Variants of an antibody Fv against an HxlR-type helix-turn-helix protein

The target was an HTH hxlR-type domain-containing protein from Levilactobacillus brevis. The site modelled on it comprised a pair of strands, the turn joining them, and neighbouring loop and helix residues.

Target sequence: MEPTIHGLQEIQALISSPVQWQVLLQLSEYPVTTRDLRQRVTSGCLPWALLRLWQHQLIWRRADEQWALTATGATLRPILQAIQTCTDQKGGTNS

Starting Fv: VH: QVQLVQSGAEVKKPGASVKVSCKASGYTFTYYLIHWVRQAPGQGLEWMGYISPRTGSTKYNEKFKGKATMTSDTSASTAYMELSSLRSDDTAVYYCARESYFTGLYLAYWGQGTTVTVSS VL: DIVMTQSPSTLSASVGDRVTITCKASQSINNNLAWYQQKPGKAPKLLISDASTLQSGVPSRFSGSGSGTEFTLTISSLQPDDFATYFCQQFNSDTITFGQGTKLEIK

The predicted pose of the binder on its target:
Amino acid sequence: MEPTIHGLQEIQALISSPVQWQVLLQLSEYPVTTRDLRQRVTSGCLPWALLRLWQHQLIWRRADEQWALTATGATLRPILQAIQTCTDQKGGTNS
Amino acid sequence: QVQLVQSGAEVKKPGASVKVSCKASGYTFTYYLIHWVRQAPGQGLEWMGYISPRTGSTKYNEKFKGKATMTSDTSASTAYMELSSLRSDDTAVYYCARESYFTGLYLAYWGQGTTVTVSS
Amino acid sequence: DIVMTQSPSTLSASVGDRVTITCKASQSINNNLAWYQQKPGKAPKLLISDASTLQSGVPSRFSGSGSGTEFTLTISSLQPDDFATYFCQQFNSDTITFGQGTKLEIK
């Protein structure tokens, strides 16, 4: 699913919580364990977020217990990269 | 660039063992599984199993349990496969391969292969 | 265990021909199928993932189709560089099975 105005409405229906978006951002570049996700995301709802993303086939669990994006989940990378760029410029880099 | 460079050809006698190396570069070694694939002369590809460099955990094709031992050295970014009690039907080319990030069981990057010849 | 059966085992064709190689799975594998090309003395090269997704740098004359149990690899206009052996490959949760291969030879 490409990040378009029409695609954003469909994505919002699939990914309805901030914790789900936080998980996707953490997985955008490399796989991450559940333990490391608990340290990086701000909510105690992580198990439910992982289940929902997995049920929607956006993430999968590797044999070594790391999570990764599926090919479907990777179609979200353009929007994930845009969010990261925007957040870095406003939150971390008053240059 | 992702690169997998394997050790050179080996000629062994039946009953010996051999350890094939696979040195990885161009990515973070601990992030991805390393698979091993065998190809006997004139034959197709056979998946042997994988190792996780991060945890040391392995999965073996049942056919190769007890024959193959997969290990890795994260400080050297190198995976190893040892074949024990070699027989003439272990003669083959042995490949290492790295998984794809998105669907971890497609083999996107391959080593050049290591020929192991077992002759009596 | 899932068995992958390719046909034909050997295919003779000329430059410019359209060729089709098939791969059948013993049970449904959805679209969890890849195609590899292997030239003599070289490692296999991933051509297609997820049944139909062409890998970067692979010529557009290659295409894949199918789902469930029956899959095809098509080369629309055969080039000299395309004479090789082709393998399909499925995966389930954490294991891999290859087809037996199809050798594409010059006629």
């Amino acid at each position: 699913m490409e990040p378009t105005i029409h695609g954003l409405q469909e994505i919002q229906a699939l990914i309805s919580s901030p914790v789900q978006w936080q998980v996707l951002l953490q997985l955008s570049e490399y796989p991450v364990t559940t333990r490391d996700l608990r340290q990086r995301v701000t909510s105690g709802c992580l198990p439910w977020a992982l289940l929902r993303l997995w049920q929607h086939q956006l993430i999968w669990r590797r044999a070594d217990e790391q999570w990764a994006l599926t090919a479907t989940g990777a179609t979200l990378r353009p929007i994930l990269q845009a969010i990261q760029t925007c957040t870095d410029q406003k939150g971390g880099t008053n240059s | 660039q992702v690169q997998l460079v394997q050790s050179g050809a080996e000629v062994k006698k039946p009953g010996a063992s051999v350890k094939v190396s696979c040195k990885a570069s161009g990515y973070t070694f601990t992030y991805y599984l390393i698979h091993w694939v065998r190809q006997a002369p004139g034959q197709g590809l056979e998946w042997m199993g994988y190792i996780s460099p991060r945890t040391g955990s392995t999965k073996y094709n049942e056919k190769f349990k007890g024959k193959a031992t997969m290990t890795s050295d994260t400080s050297a970014s190198t995976a190893y496969m040892e074949l024990s009690s070699l027989r003439s039907d272990d003669t083959a080319v042995y490949y290492c391969a790295r998984e794809s990030y998105f669907t971890g069981l497609y083999l996107a990057y391959w080593g050049q292969g290591t020929t192991v010849t077992v002759s009596s | 265990d899932i068995v992958m059966t390719q046909s034909p085992s050997t295919l003779s064709a000329s430059v410019g021909d359209r060729v089709t190689i098939t791969c059948k799975a013993s049970q449904s594998i959805n679209n969890n199928l890849a195609w590899y090309q292997q030239k003599p003395g070289k490692a296999p090269k991933l051509l297609i993932s997820d049944a139909s997704t062409l890998q970067s740098g692979v010529p557009s004359r290659f295409s894949g189709s199918g789902s469930g149990t029956e899959f095809t690899l098509t080369i629309s206009s055969l080039q000299p560089d395309d004479f090789a052996t082709y393998f399909c490959q499925q995966f389930n949760s954490d294991t891999i099975t290859f087809g037996q291969g199809t050798k594409l030879e010059i006629k």

All structures were computed, and every effect on binding was estimated from those models rather than measured. Residues are numbered sequentially along each chain, not by an antibody convention. Each round made one swap in the template, the best design up to that point.

1. The first swap, heavy F102Y, added a hydroxyl to a ring in CDR-H3. The starting Fv could not be placed reliably on the target, so F102 had no assignable contacts. The result was a large predicted gain, and the variant became the template. Y102 lay against target R77. A tyrosine may suit this partly polar surface because it keeps the flat ring while offering a tip that can hydrogen-bond.

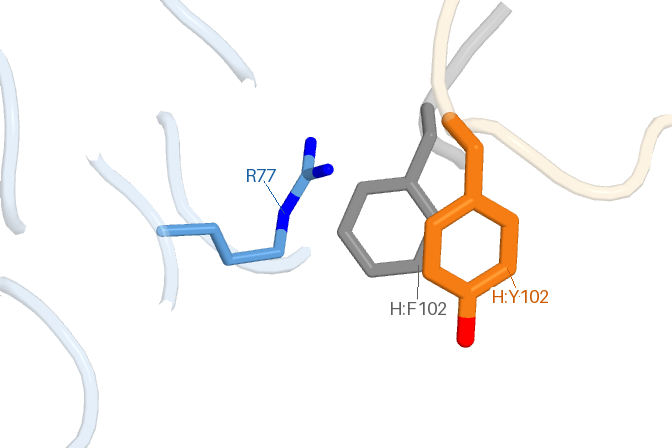
Heavy F102Y near target R77, with the old binder laid onto the new pose, the old side chain in gray, the new in orange and the target in blue. Throughout, dashed lines are the polar contacts of just the one model drawn; the text counts only contacts that most of the models share.

2. Light S93F put a bulky ring in CDR-L3, where the serine had grazed target W60. A large predicted loss followed, and the template was kept. No dependable binding geometry emerged, perhaps because this edge of the interface had too little room for phenylalanine.

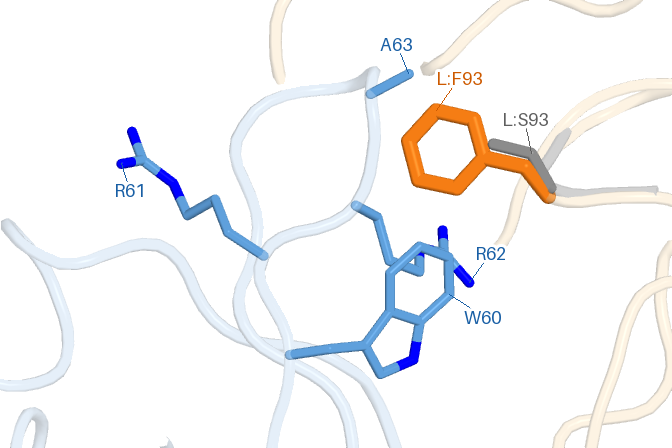
Light S93F, laid onto the template's pose, with target W60, R61, R62 and A63.

3. Heavy Y32H replaced a CDR-H1 tyrosine that hydrogen-bonded to the backbone of target E29 and rested against target Y30. The swap was predicted to be strongly deleterious and was dropped. The complex became uncertain, possibly because the shorter histidine could not both reach the backbone and cover the neighbouring ring.

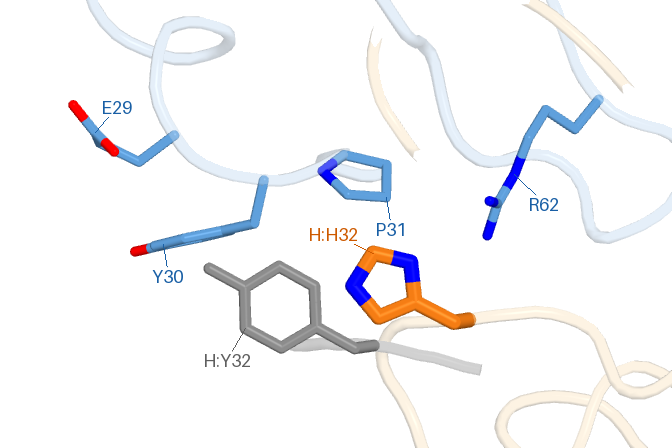
Heavy Y32H with target E29, Y30, P31 and R62.

4. In CDR-H3, heavy T103L changed a threonine that made only glancing contact with target A71 and A74. This brought a large predicted loss, so threonine stayed. The variant had no well-defined placement. Leucine may have been too bulky, although such light contacts explained little.

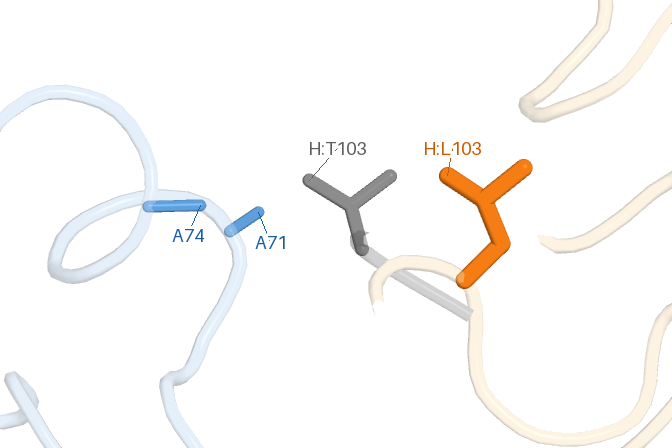
Heavy T103L with target A71 and A74.

5. Heavy Y32K put a flexible, charged side chain in place of the tyrosine that met the target's E29 backbone and Y30 ring. The predicted loss was large, and tyrosine was retained. No convincing complex formed in the model, despite the nearby target glutamate. Together with the histidine result, this suggested that tyrosine's ring and reach mattered more than a possible charge pair.

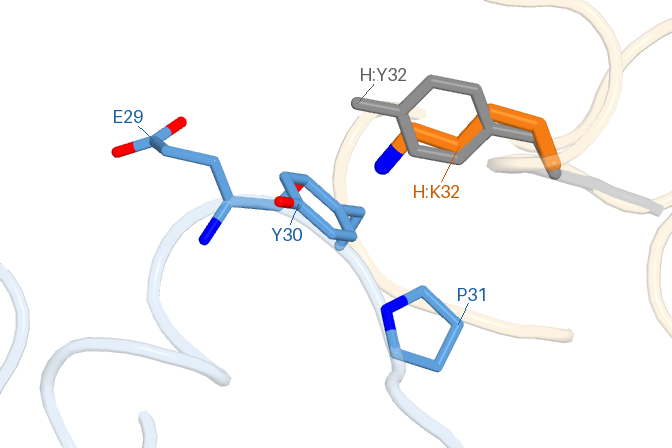
Heavy Y32K, laid onto the template's pose, with target E29, Y30 and P31.

6. Heavy T55H altered CDR-H2, where the threonine hydrogen-bonded to the backbone of target D64 and lay against target Q66. It was predicted to be highly deleterious and was not kept. The Fv's position was left unresolved. An imidazole ring probably could not fit where a compact hydroxyl group had approached the target's turn.

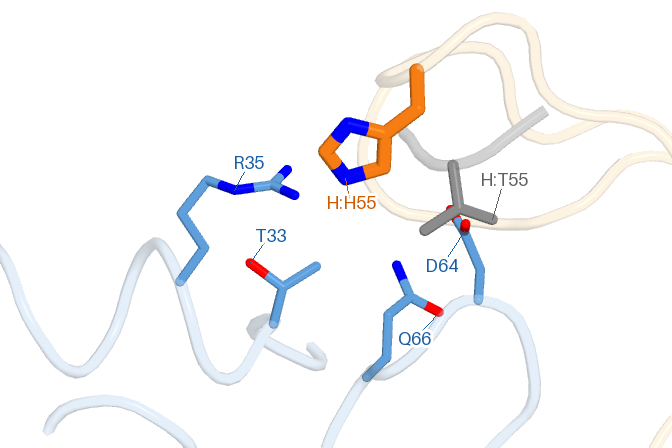
Heavy T55H with target T33, R35, D64 and Q66.

7. Heavy E99L exchanged a CDR-H3 glutamate, salt-bridged to target R62, for a hydrophobic residue. The round gave a large predicted loss and left the template unchanged. The Fv adopted a different pose, in which L99 only brushed target E29 and Y30. The salt bridge had presumably helped to set the binder's orientation.

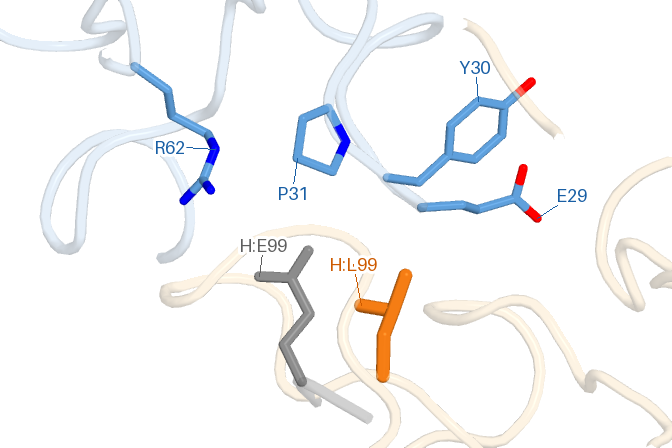
Heavy E99L with target E29, Y30, P31 and R62.

8. Light D94I placed a branched hydrocarbon in CDR-L3, where aspartate had contacted target A63. The swap was predicted to be strongly deleterious, and aspartate stayed. The model offered no trustworthy arrangement. Contact with an alanine did not explain this preference, but aspartate may have supported the loop's shape or its exposure to water.

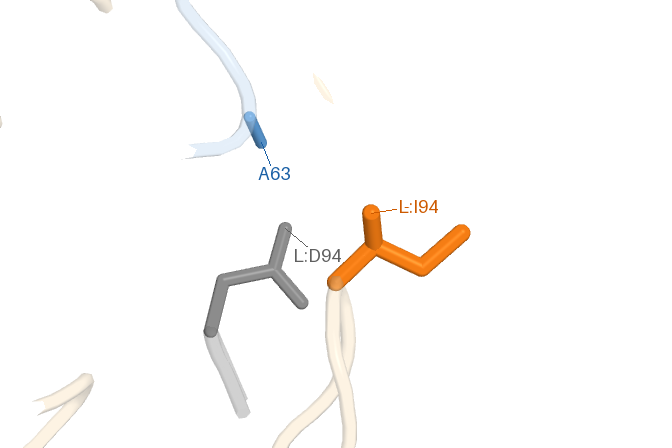
Light D94I with target A63.

9. Heavy E99K reversed the charge of the residue paired with target R62. A large predicted loss ruled it out. The variant could not be docked with confidence, plausibly because lysine and arginine repel. As with leucine, the acidic partner for target R62 was gone.

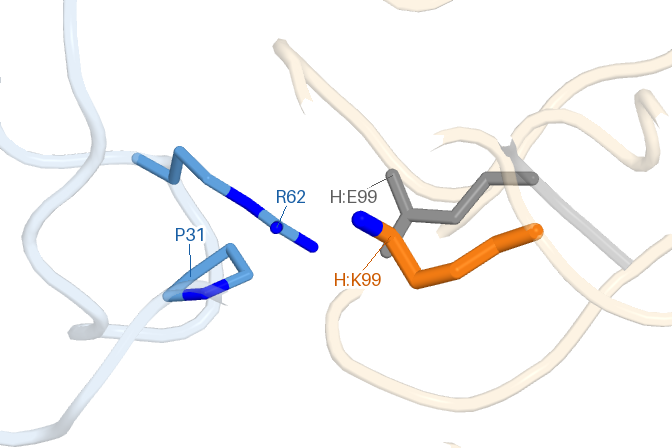
Heavy E99K with target P31 and R62.

10. Heavy L33I moved the branch point of a CDR-H1 side chain that sat against target R62 and D64. It was predicted to be highly deleterious, so leucine remained. No reliable contacts could be assigned. Since the two residues are isomers, shape was the likely cause: branching next to the backbone changes both reach and preferred conformation.

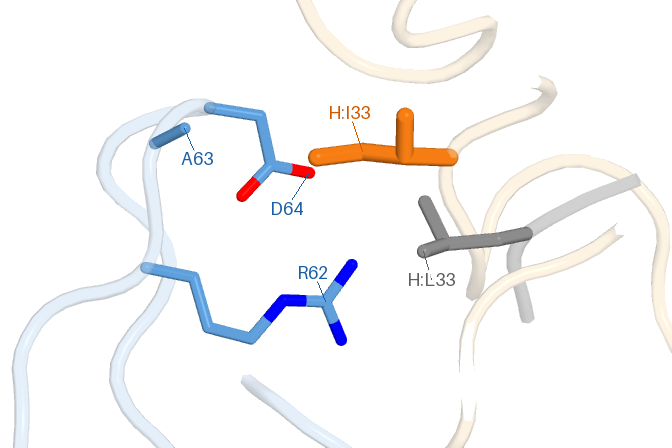
Heavy L33I with target R62, A63 and D64.

11. Heavy Y101H changed a CDR-H3 tyrosine that hydrogen-bonded to the backbones of target L27 and L69 and nestled among target L27, E29, Y30, P31 and A68. The outcome was a large predicted loss, and the template stood. The binding mode became unclear. Histidine was probably too short to fill this space and reach the same backbone groups.

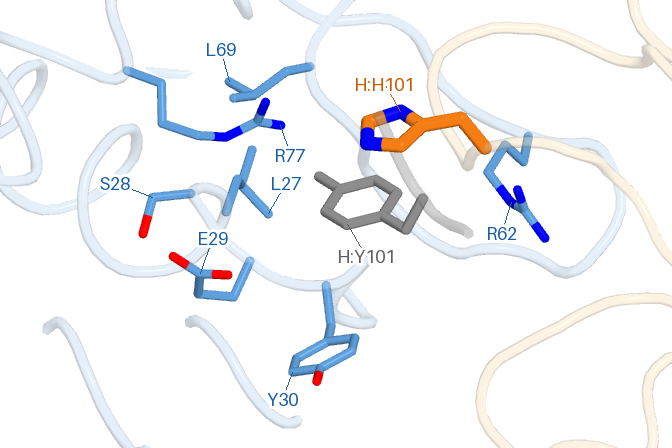
Heavy Y101H with target L27, S28, E29, Y30, R62, L69 and R77.

12. Heavy S57Y put a bulky ring in CDR-H2, where serine had touched target D64. The swap was predicted to be beneficial and joined heavy F102Y in the template. Y57 lay across both target A63 and D64, while heavy L33 lost its contact with target D64. Broader coverage of the turn appeared to outweigh that cost.

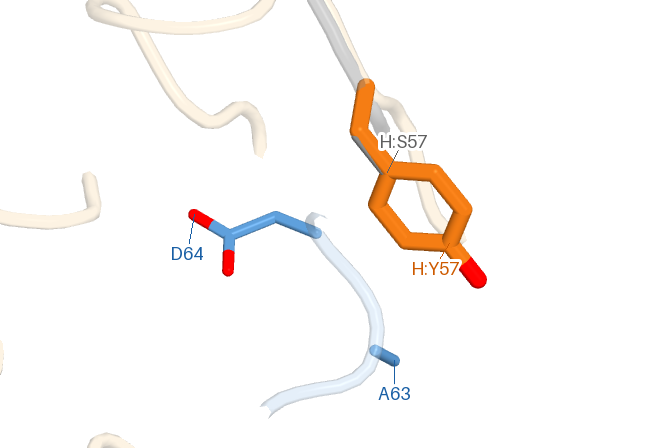
Heavy S57Y with target A63 and D64.

13. Heavy Y101E introduced an acid where the new template's tyrosine bonded to the target's L27 and L69 backbones and contacted its E29, Y30, P31 and A68. The predicted loss was large, and the swap was discarded. E101 kept none of those contacts, instead forming a hydrogen bond through its backbone to target R77. Like histidine, glutamate apparently could not replace a broad ring carrying a distant hydroxyl.

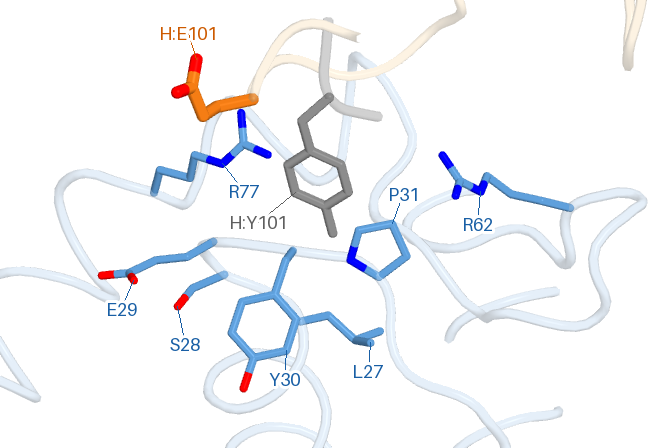
Heavy Y101E with target L27, S28, E29, Y30, P31, R62 and R77.

14. Light D94L substituted leucine for the aspartate beside target A63. It was predicted to be strongly deleterious and was not carried forward. L94 made no consistent contact with the target. The similar results for leucine and isoleucine pointed to a need for aspartate's charge or smaller size, though the contacts did not reveal which.

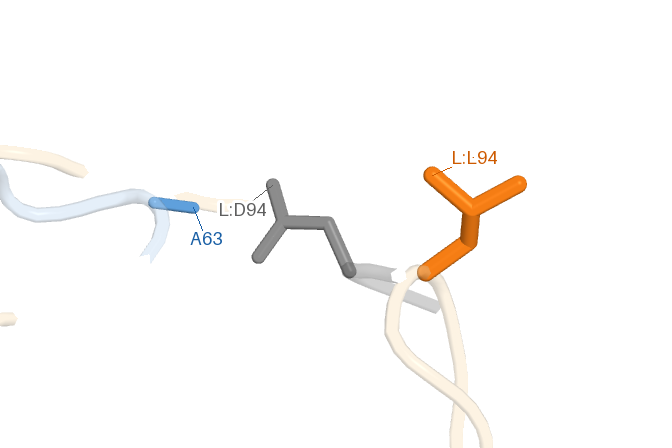
Light D94L with target A63.

15. Light S52Q lengthened a CDR-L2 residue that had no persistent target contact. The swap was predicted to be neutral, and the template kept serine. Glutamine likewise found no steady partner, which probably explained the tolerance. Elsewhere, heavy Y101 picked up packing against target L27, without evident benefit.

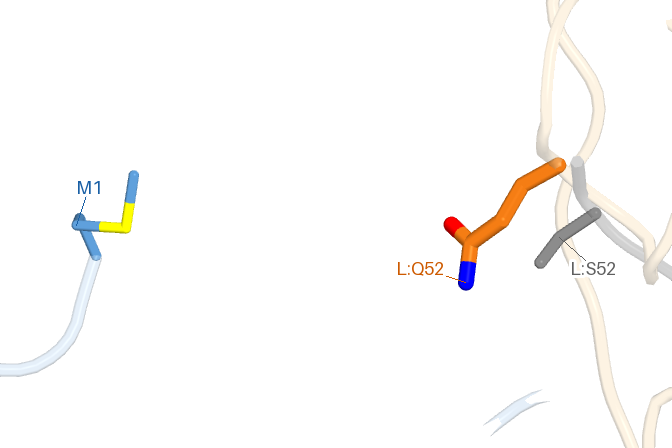
Light S52Q with target M1.

16. Heavy T55S removed a methyl group from the threonine that bonded to the target's D64 backbone and leaned on its Q66. This gave a predicted loss, milder than with histidine, and threonine was retained. S55 only skimmed target D64, with neither the hydrogen bond nor the contact with target Q66. The methyl group probably supplied packing and helped orient the hydroxyl.

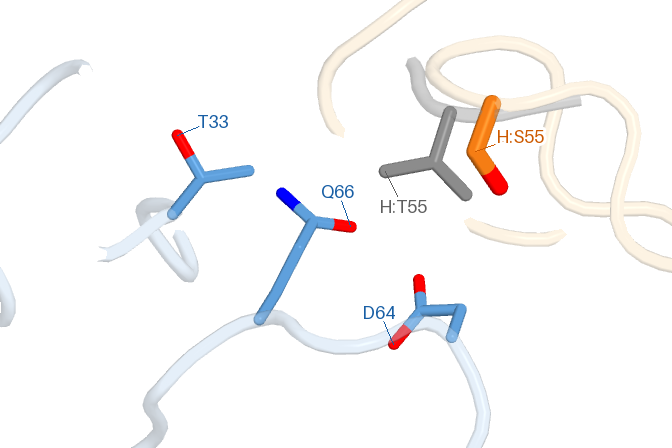
Heavy T55S with target T33, D64 and Q66.

The best design carried heavy F102Y and heavy S57Y. It showed a large predicted gain over the start, with an interface modelled at moderate confidence.

Final Fv: VH: QVQLVQSGAEVKKPGASVKVSCKASGYTFTYYLIHWVRQAPGQGLEWMGYISPRTGYTKYNEKFKGKATMTSDTSASTAYMELSSLRSDDTAVYYCARESYYTGLYLAYWGQGTTVTVSS VL: DIVMTQSPSTLSASVGDRVTITCKASQSINNNLAWYQQKPGKAPKLLISDASTLQSGVPSRFSGSGSGTEFTLTISSLQPDDFATYFCQQFNSDTITFGQGTKLEIK

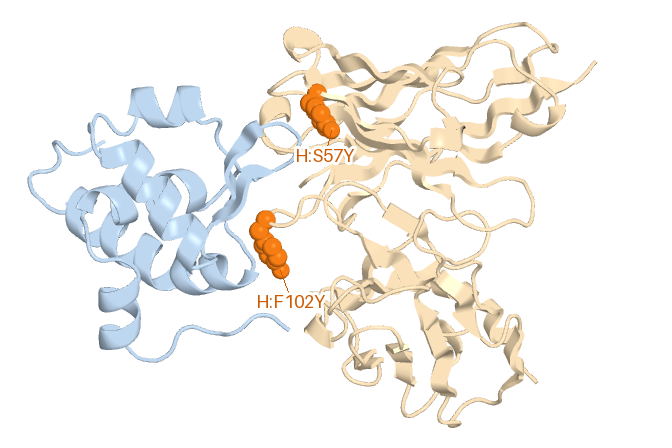
The whole final complex, with the target in pale blue, the binder in pale orange, and heavy Y57 and Y102 as orange spheres.

Overall, the predictions favored an interface led by heavy-chain tyrosines. Heavy Y32 and Y101 combined ring packing around target Y30 with hydrogen bonds to the target backbone. Heavy Y57 covered the turn at target A63 and D64. In the final model, heavy Y102 rested on target L69 and A74 rather than R77 and bonded through its backbone to target W60, so the role of its hydroxyl remained uncertain.

Around these rings, the models preferred an acid at heavy 99 and leucine at heavy 33, both facing target R62, along with threonine at heavy 55 and aspartate at light 94. Heavy S52 hydrogen-bonded to target D64, and heavy R54 formed a salt bridge with target D36 while lying near the like-charged target R40, but neither position was varied. The predictions argued against replacing the tyrosines at heavy 32 and 101, removing or reversing the charge at heavy 99, enlarging or trimming heavy 55, and placing bulky hydrophobic residues at heavy 103, light 93 or light 94.